# Mutational analysis of a nanobody designed against ribonuclease VapC

The target is ribonuclease VapC from Alphaproteobacteria.

Target sequence: MIAIDTNIVVRLLTRDEAQWARAHALVRDNEVFVASTVVLEADWVLRSVHRYARQEIVRALEMFSRLPRVRFQEPERVAAALQMAGEGVDLADALHLAAADGCEALVTFDRRFARLAAGARPPVREP

Starting nanobody (VHH) sequence, numbered sequentially along the chain: QVQLQESGGGSVQAGGSLKLSCAASGRPLSLFRVGWFRQAPGQDREFVATIYADGSTKYADSVKGRFTISRDNAKNTGYLQMNSLKPEDTAVYYCAAIEPYVITRRDEFDYWGQGTQVTVSS

Structure prediction before any mutation:
């Protein structure tokens, strides 16, 4: 099993002309591990540098996580975060909420996040 | 890693119907985003339809309402049902596939069939 970094993930998802074939071969030929920090960083790069919409990023990461030889760190938490992000929550916020499992609350200044995450565990509330 | 073979092409009069098949081997077609493309002589290859791994579909405006893309995962086969055919639908039709995780903004698919001829006479 090998770990892959954000650069590999982004090259795969964006079909980078120069590097995609090499990155694809890694996932084809190996059991690969993707840390939750890599998922978070990949979201930021795809959204901020490549300007993809949330729905495109969520679909791509969800499909990538379902590959037989790809393992995400804490896969149930990442899957829950992807589901919430598909419903309109920013993926970074959804990942933070998933990581806060067992806490009393996730506290945020983001009113939209708190509203969209109504009913979530832990509760999302304003200060 | 996946091999694609189209079938079901042929000649038909305008207003007729054809159903194209795309048989896959090597890997389950359900793991891929599948597309159909066509190329008339002397023209660039153009997008026709795609079906995503989650089952959602998209069509070119020129075929919307007349063509239906589908797949049968048990038979490892994709389909393009073509109704109300017109002479301008005459082309070589290609089945294509790409890994489902790719965010593509272009018709850049990685796996292609050999093509099947569709001829629509008036």
């Amino acid at each position: 099993m090998i770990a892959i970094d954000t650069n590999i993930v982004v090259r795969l998802l964006t079909r980078d002309e120069a590097q995609w074939a090499r990155a694809h071969a890694l996932v084809r030929d190996n059991e690969v591990f993707v840390a939750s920090t890599v998922v978070l960083e990949a979201d930021w790069v795809l959204r901020s540098v490549h300007r993809y919409a949330r729905q495109e990023i969520v679909r791509a990461l969800e499909m990538f996580s379902r590959l037989p030889r790809v393992r995400f760190q804490e896969p149930e938490r990442v899957a829950a975060a992807l589901q919430m992000a598909g419903e309109g929550v920013d993926l970074a916020d959804a990942l933070h909420l998933a990581a806060a499992d067992g806490c009393e609350a996730l506290v945020t200044f983001d009113r939209r996040f708190a509203r969209l995450a109504a009913g979530a565990r832990p509760p999302v509330r304003e200060p | 890693q996946v091999q694609l073979q189209e079938s079901g092409g042929g000649s038909v009069q305008a207003g007729g119907s054809l159903k194209l098949s795309c048989a896959a081997s090597g890997r389950p077609l359900s793991l891929f985003r599948v597309g159909w493309f066509r190329q008339a002589p002397g023209q660039d290859r153009e997008f026709v339809a795609t079906i995503y791994a989650d089952g959602s579909t998209k069509y070119a405006d020129s075929v919307k309402g007349r063509f239906t893309i589908s797949r049968d995962n048990a038979k490892n086969t994709g389909y393009l049902q073509m109704n109300s055919l017109k002479p301008e639908d005459t082309a070589v039709y290609y089945c294509a596939a790409i890994e489902p995780y790719v965010i593509t903004r272009r018709d850049e698919f990685d796996y292609w069939g050999q093509g099947t001829q569709v001829t629509v006479s008036s």

All structures and outcomes described here are computational predictions, and none has been measured in the laboratory.

## 1. L31T

The L31T mutant probably binds more strongly than the starting design. Position 31 lies in the binder's CDR1, where neither leucine nor the smaller, more polar threonine makes a lasting contact with the target. The contacts therefore do not explain the gain. L31T is carried forward, and this mutant becomes the parent, the best design so far and the basis for further mutation.

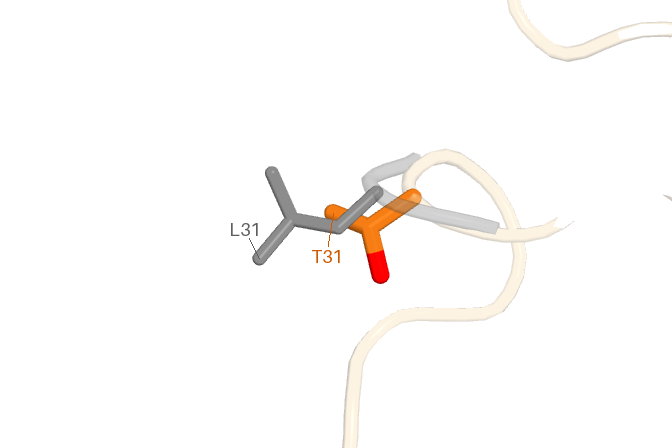
The binder mutation L31T, with the old side chain in gray and the new one in orange; target residues, blue in close-ups, are too distant to be drawn here. Each close-up shows one of several predicted models, with close polar atoms joined by dashes; some don't hold up in repeat predictions, and the text doesn't count them.

## 2. E99Y

With E99Y, the binder is expected to bind less tightly than the parent. E99, in CDR3, rests against target H24. The tyrosine keeps that contact and also reaches target W20. An aromatic ring would seem to suit these neighbors, but the added contact does not bring a better result. The extra bulk or the missing charge may carry a cost in this parent, which is retained.

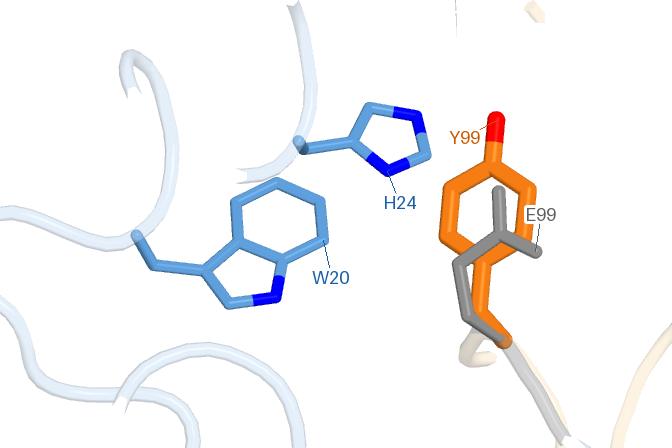
The binder mutation E99Y beside target W20 and H24.

## 3. V102I/I103L

In this binder, V102I/I103L is predicted to leave binding about the same. Both mutations are conservative changes in CDR3. V102 lies against target R15, and the longer isoleucine extends to target W20 as well. L103 preserves the backbone hydrogen bond to target L13 and the packing against target Y52, E56 and A60, while adding packing with target L13 and L46.

Nearby, binder R105 gains a hydrogen bond to the backbone of target H50 and a contact with target Y52. The pair appears to be tolerated, although its extra contacts yield no net benefit, and it is not carried forward.

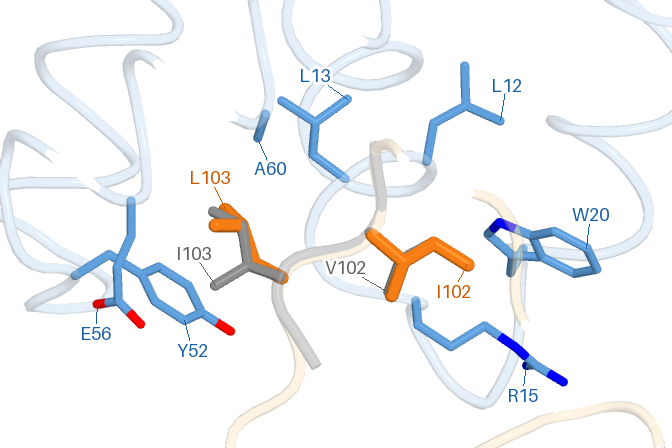
The binder mutations V102I/I103L among target L12, L13, R15, W20, Y52, E56 and A60.

## 4. P100A/V102I

The predicted affinity of P100A/V102I is an improvement over that of the parent. Alanine at CDR3 position 100 keeps the proline's contact with target M63, and I102 again spans target R15 and W20. Elsewhere in the binder, T31 now meets target L67, the Y101 hydrogen bond moves from target H24 to W20, and E99 loses its packing against H24.

Removing the proline ring may let the loop settle differently, while isoleucine offers more nonpolar surface to the tryptophan. Neither mutation is tested alone, so the gain belongs to the pair. The parent becomes L31T/P100A/V102I.

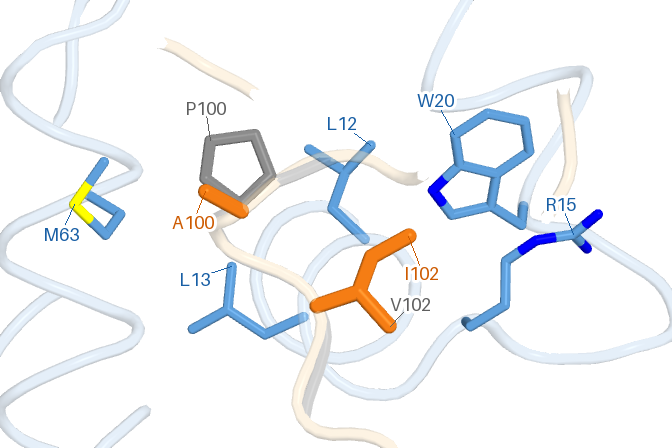
The binder mutations P100A/V102I with target L12, L13, R15, W20 and M63.

## 5. Y101D/Y111G

Were the binder to take on Y101D/Y111G, the predicted result would be a large loss of binding. In the parent, CDR3 residue Y101 sits in a hydrophobic pocket formed by target L12, L13, M63, F64 and L67 and hydrogen-bonds to target W20. Y111, in the same loop, only grazes target W20 and H24.

The mutant cannot be placed reliably on the target, so its contacts are unknown. A short, charged aspartate is a poor match for a nonpolar pocket and is the likelier cause, although glycine at 111 could also loosen the loop. The parent is unchanged.

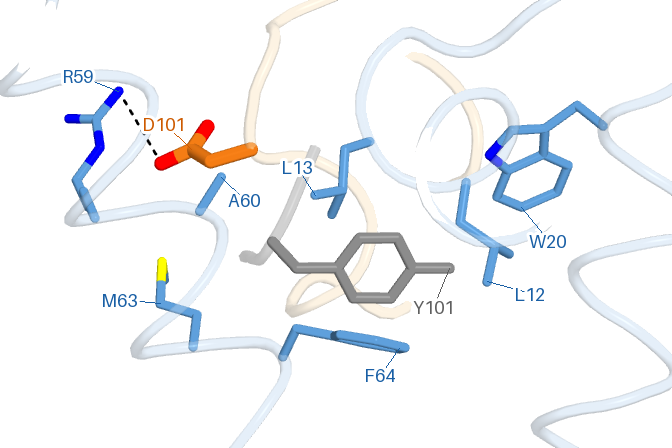
The binder mutation Y101D with target L12, L13, W20, R59, A60, M63 and F64.

## 6. Y101L/D110I

The Y101L/D110I mutant probably binds far less strongly than the parent. Leucine at 101 still touches target L13, M63 and F64, but gives up L12, L67 and the hydrogen bond to W20. At CDR3 position 110, isoleucine remains against target R15 but cannot form the aspartate's salt bridge.

Binder I103 picks up packing with target L13, L46 and I57, while binder T31 loses target L67. Nonpolar contact appears not to make up for the lost ring and polar interactions, though the share due to each mutation is unresolved. Both are discarded.

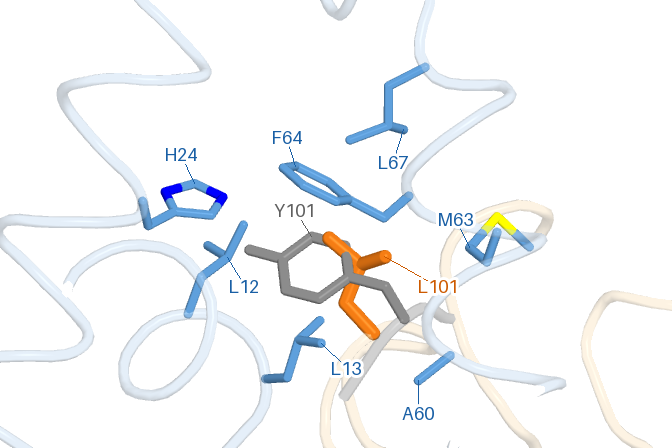
The binder mutation Y101L with target L12, L13, H24, A60, M63, F64 and L67.

## 7. S30T/Y52F

With S30T/Y52F, the binder is expected to bind about as tightly as the parent. S30 in CDR1 only brushes target M63, and threonine makes no consistent contact. The binder's Y52, in CDR2, is in marginal contact with target R59, as is the phenylalanine that replaces it. Both positions lie at the edge of the interface, which may be why adding a methyl group and removing a hydroxyl matter little. Neither mutation is kept.

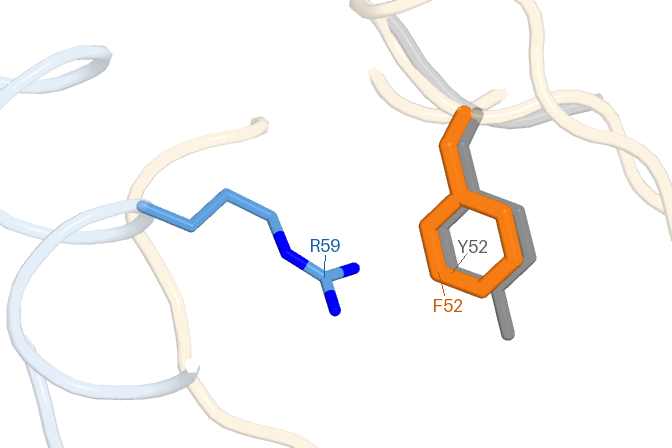
The binder mutation Y52F near target R59.

## 8. Y101Q/I103Y

In this binder, Y101Q/I103Y is predicted to reduce binding sharply. The parent's Y101 fills the hydrophobic pocket, while its I103 lies against target Y52, E56 and A60 and pairs its backbone with that of target L13. No dependable bound arrangement emerges for the mutant. Glutamine probably lacks the nonpolar surface that the pocket favors, and tyrosine may be too bulky at 103, but the two effects cannot be separated. The parent is retained.

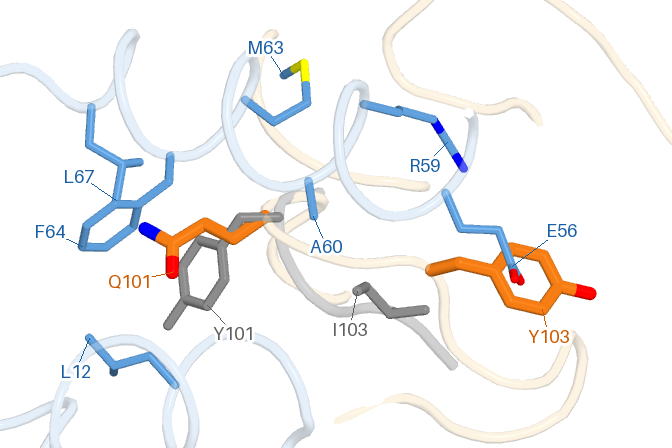
The Y101Q/I103Y mutant laid onto the parent's pose, with target L12, E56, R59, A60, M63, F64 and L67.

## 9. Y52D

The computed affinity of Y52D shows no real departure from that of the parent. Like the tyrosine before it, aspartate at binder position 52 hardly reaches target R59, and no salt bridge forms despite their opposite charges. Binder R33 also comes close to R59, which could be mildly repulsive. Together with the phenylalanine mutant, this suggests that the side chain at 52 contributes little in this parent. Y52D is not adopted.

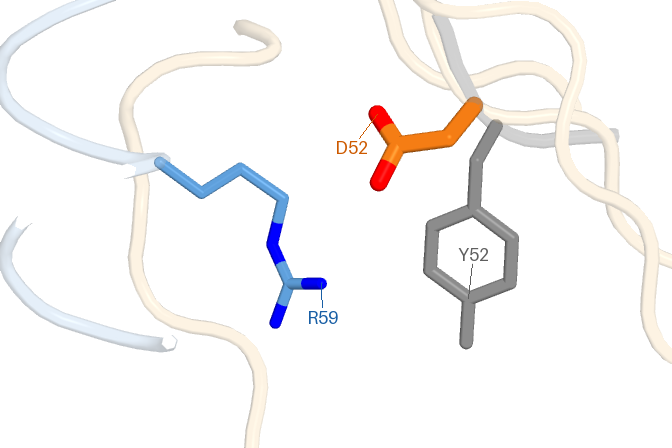
The binder mutation Y52D near target R59.

## 10. Y101R/Y111D

Introducing Y101R/Y111D would be expected to cause a large loss of binding. The pair removes both the tyrosine in the pocket and the peripheral tyrosine near target W20 and H24, and the resulting complex is too uncertain for contacts to be assigned. Arginine is long enough to enter the pocket, but burying its charge among leucine, methionine and phenylalanine side chains is probably costly. A contribution from Y111D cannot be excluded. The parent stays as it is.

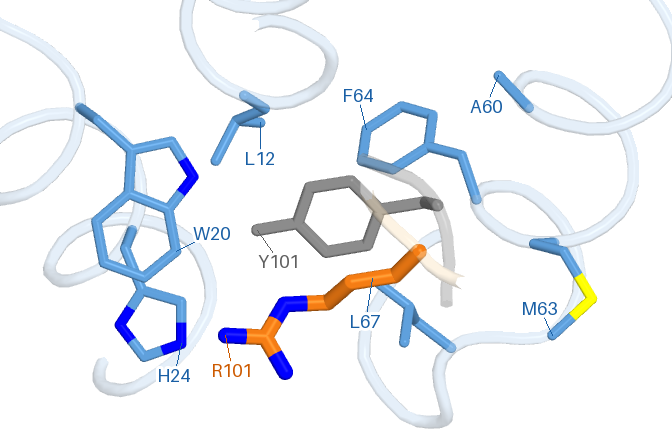
The binder mutation Y101R with target L12, W20, H24, A60, M63, F64 and L67.

## 11. Y52F/Y101R

The Y52F/Y101R mutant probably binds much less strongly than the parent. Again, the binder has no well-defined position on the target. Binder Y52 only skims target R59 in the parent, and Y52F is tolerated alongside S30T, so the evidence points toward Y101R and the loss of the tyrosine's pocket contacts. Mutants with either charge at 101 fare poorly, as expected for a hydrophobic site. Neither mutation is carried forward.

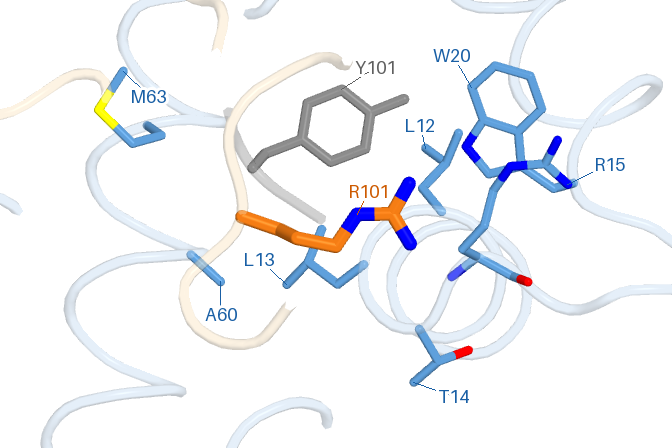
The binder mutation Y101R, with the mutant laid onto the parent's pose, beside target L12, L13, T14, R15, W20, A60 and M63.

## 12. T31L/E99Y

With T31L/E99Y, the binder is expected to bind more tightly than the parent. T31L restores the original leucine, which keeps the threonine's contact with target L67 and adds target R66. E99 has only glancing contacts with target W20, H24 and L67, whereas Y99 packs against H24 and L67. Binder Y101 also gains a hydrogen bond and packing with target H24.

This outcome contrasts with mutants 1 and 2, which favor threonine at 31 and glutamate at 99. The intervening P100A/V102I may have repositioned the loops, or L31 and Y99 may work together around target L67. In either case, the value of a residue appears to depend on its neighbors. Both mutations are kept, making the parent E99Y/P100A/V102I relative to the start.

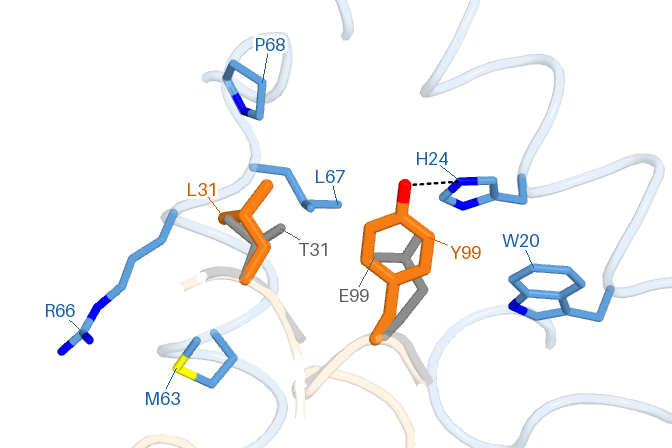
The binder mutations T31L/E99Y with target W20, H24, M63, R66, L67 and P68.

## 13. L31Y/I102T

In this binder, L31Y/I102T is predicted to reduce binding. Tyrosine at 31 stays on target L67 but trades R66 for P68. The smaller, polar threonine at 102 holds target R15 and no longer reaches W20. Binder Y101, although not mutated, loses its hydrogen bonds to target W20 and H24 and its packing against H24. The decline may therefore arise partly from an indirect disturbance of Y101, which either mutation could cause. The parent is retained.

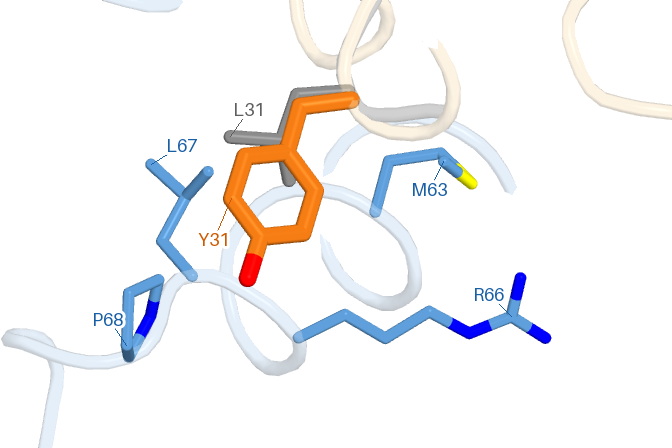
The binder mutation L31Y with target M63, R66, L67 and P68.

## 14. I103R/D110L

The modelled affinity of I103R/D110L falls far below that of the parent. I103R puts a long, charged side chain where a compact one fits against target Y52, E56 and A60, and D110L removes the charge that pairs with target R15. The mutant yields no trustworthy complex from which to read new contacts. Poor fit at 103 and loss of the salt bridge are both plausible causes, and any attraction between the arginine and target E56 seems insufficient to offset them. Both mutations are discarded.

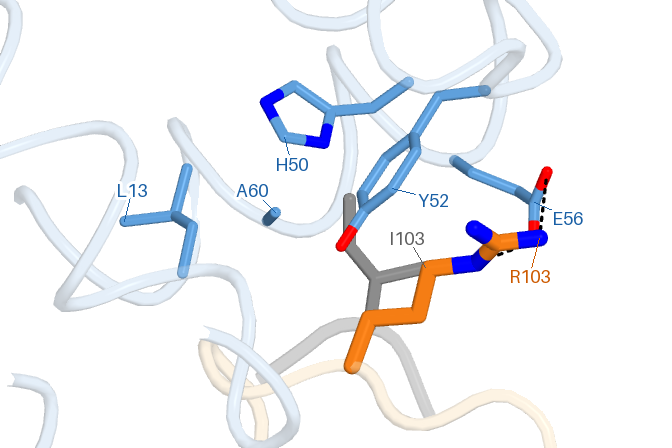
The binder mutation I103R with target L13, H50, Y52, E56 and A60.

## 15. S30A/I102L

Were the binder to acquire S30A/I102L, the predicted result would be a large loss of binding. Alanine at 30, like serine, makes only slight contact with target M63. Leucine at 102 keeps target R15 and W20 and adds L13, but neighboring binder Y101 loses its hydrogen bond to target W20 and its packing against H24.

Leucine branches farther from the backbone than isoleucine and may shift the loop enough to unsettle Y101. This reading is tentative, because S30A is also present and the contact changes are modest for so large an effect. The parent is unchanged.

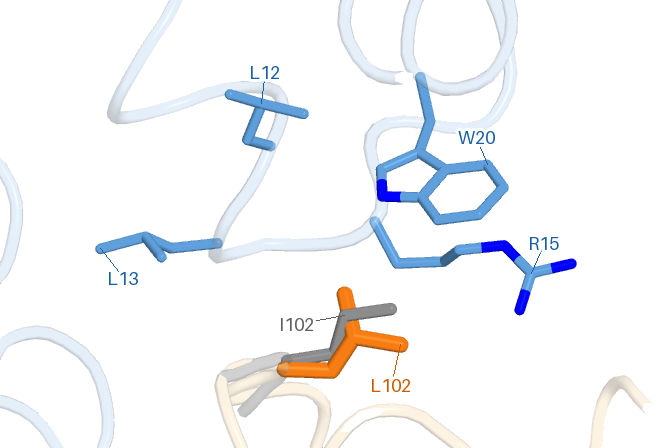
The binder mutation I102L with target L12, L13, R15 and W20.

## 16. Y101L

The Y101L mutant probably binds far less strongly than the parent. Leucine retains contact with target L12, L13, M63 and F64, but loses the packing with H24 and L67 and the hydrogen bonds to W20 and H24. The effect spreads, as binder L31 separates from target R66 and binder Y99 from target H24 and L67.

A salt bridge from binder D54 to target R59 and a contact between binder I103 and target I57 appear but do not compensate. This single mutation isolates position 101 and suggests that hydrophobicity alone is insufficient there. It is not kept.

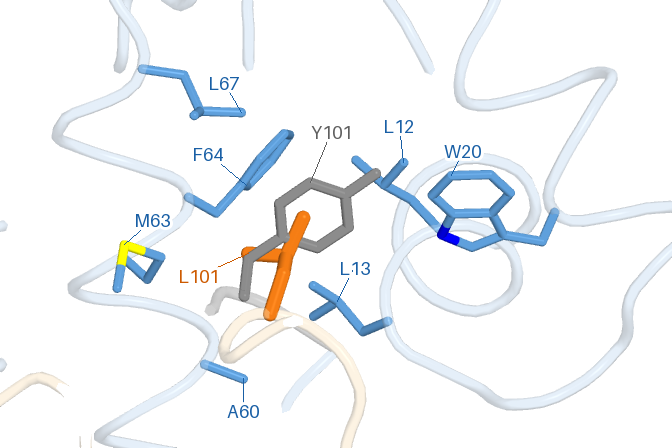
The binder mutation Y101L with target L12, L13, W20, A60, M63, F64 and L67.

## Final design and target preferences

The best design is mutant 12, which differs from the start by E99Y/P100A/V102I. It is predicted to bind far better than the starting nanobody, and its interface is modelled with moderate confidence.

Final sequence: QVQLQESGGGSVQAGGSLKLSCAASGRPLSLFRVGWFRQAPGQDREFVATIYADGSTKYADSVKGRFTISRDNAKNTGYLQMNSLKPEDTAVYYCAAIYAYIITRRDEFDYWGQGTQVTVSS

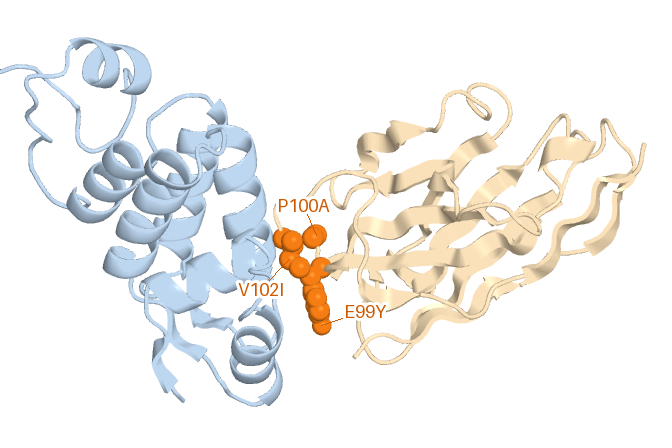
The whole final complex, with the target in pale blue, the binder in pale orange and the side chains changed by E99Y/P100A/V102I as orange spheres.

The predictions favor an interface carried by CDR3 and centered on tyrosine at 101. Its ring fills the pocket of target L12, L13, M63, F64 and L67, and it hydrogen-bonds to target W20 and H24. Beside it, the favored residues are isoleucine at 102, against target R15 and W20, and an aliphatic residue at 103, which packs with target Y52, E56 and A60 while its backbone bonds to L13. Aspartate at 110 complements target R15, although its contribution is never tested alone.

Around this core, the predictions favor alanine at 100 against target M63, introduced together with I102. In that background, they also favor the combination of leucine at 31 and tyrosine at 99 around target L67. Binder position 52 tolerates the substitutions tried.

The predictions most clearly disfavor replacing Y101, even with another hydrophobic residue. On the less direct evidence of double mutants, they also argue against tyrosine or arginine at 103, removal of the charge at 110, and threonine or leucine at 102, both of which accompany a loss of hydrogen bonding by Y101.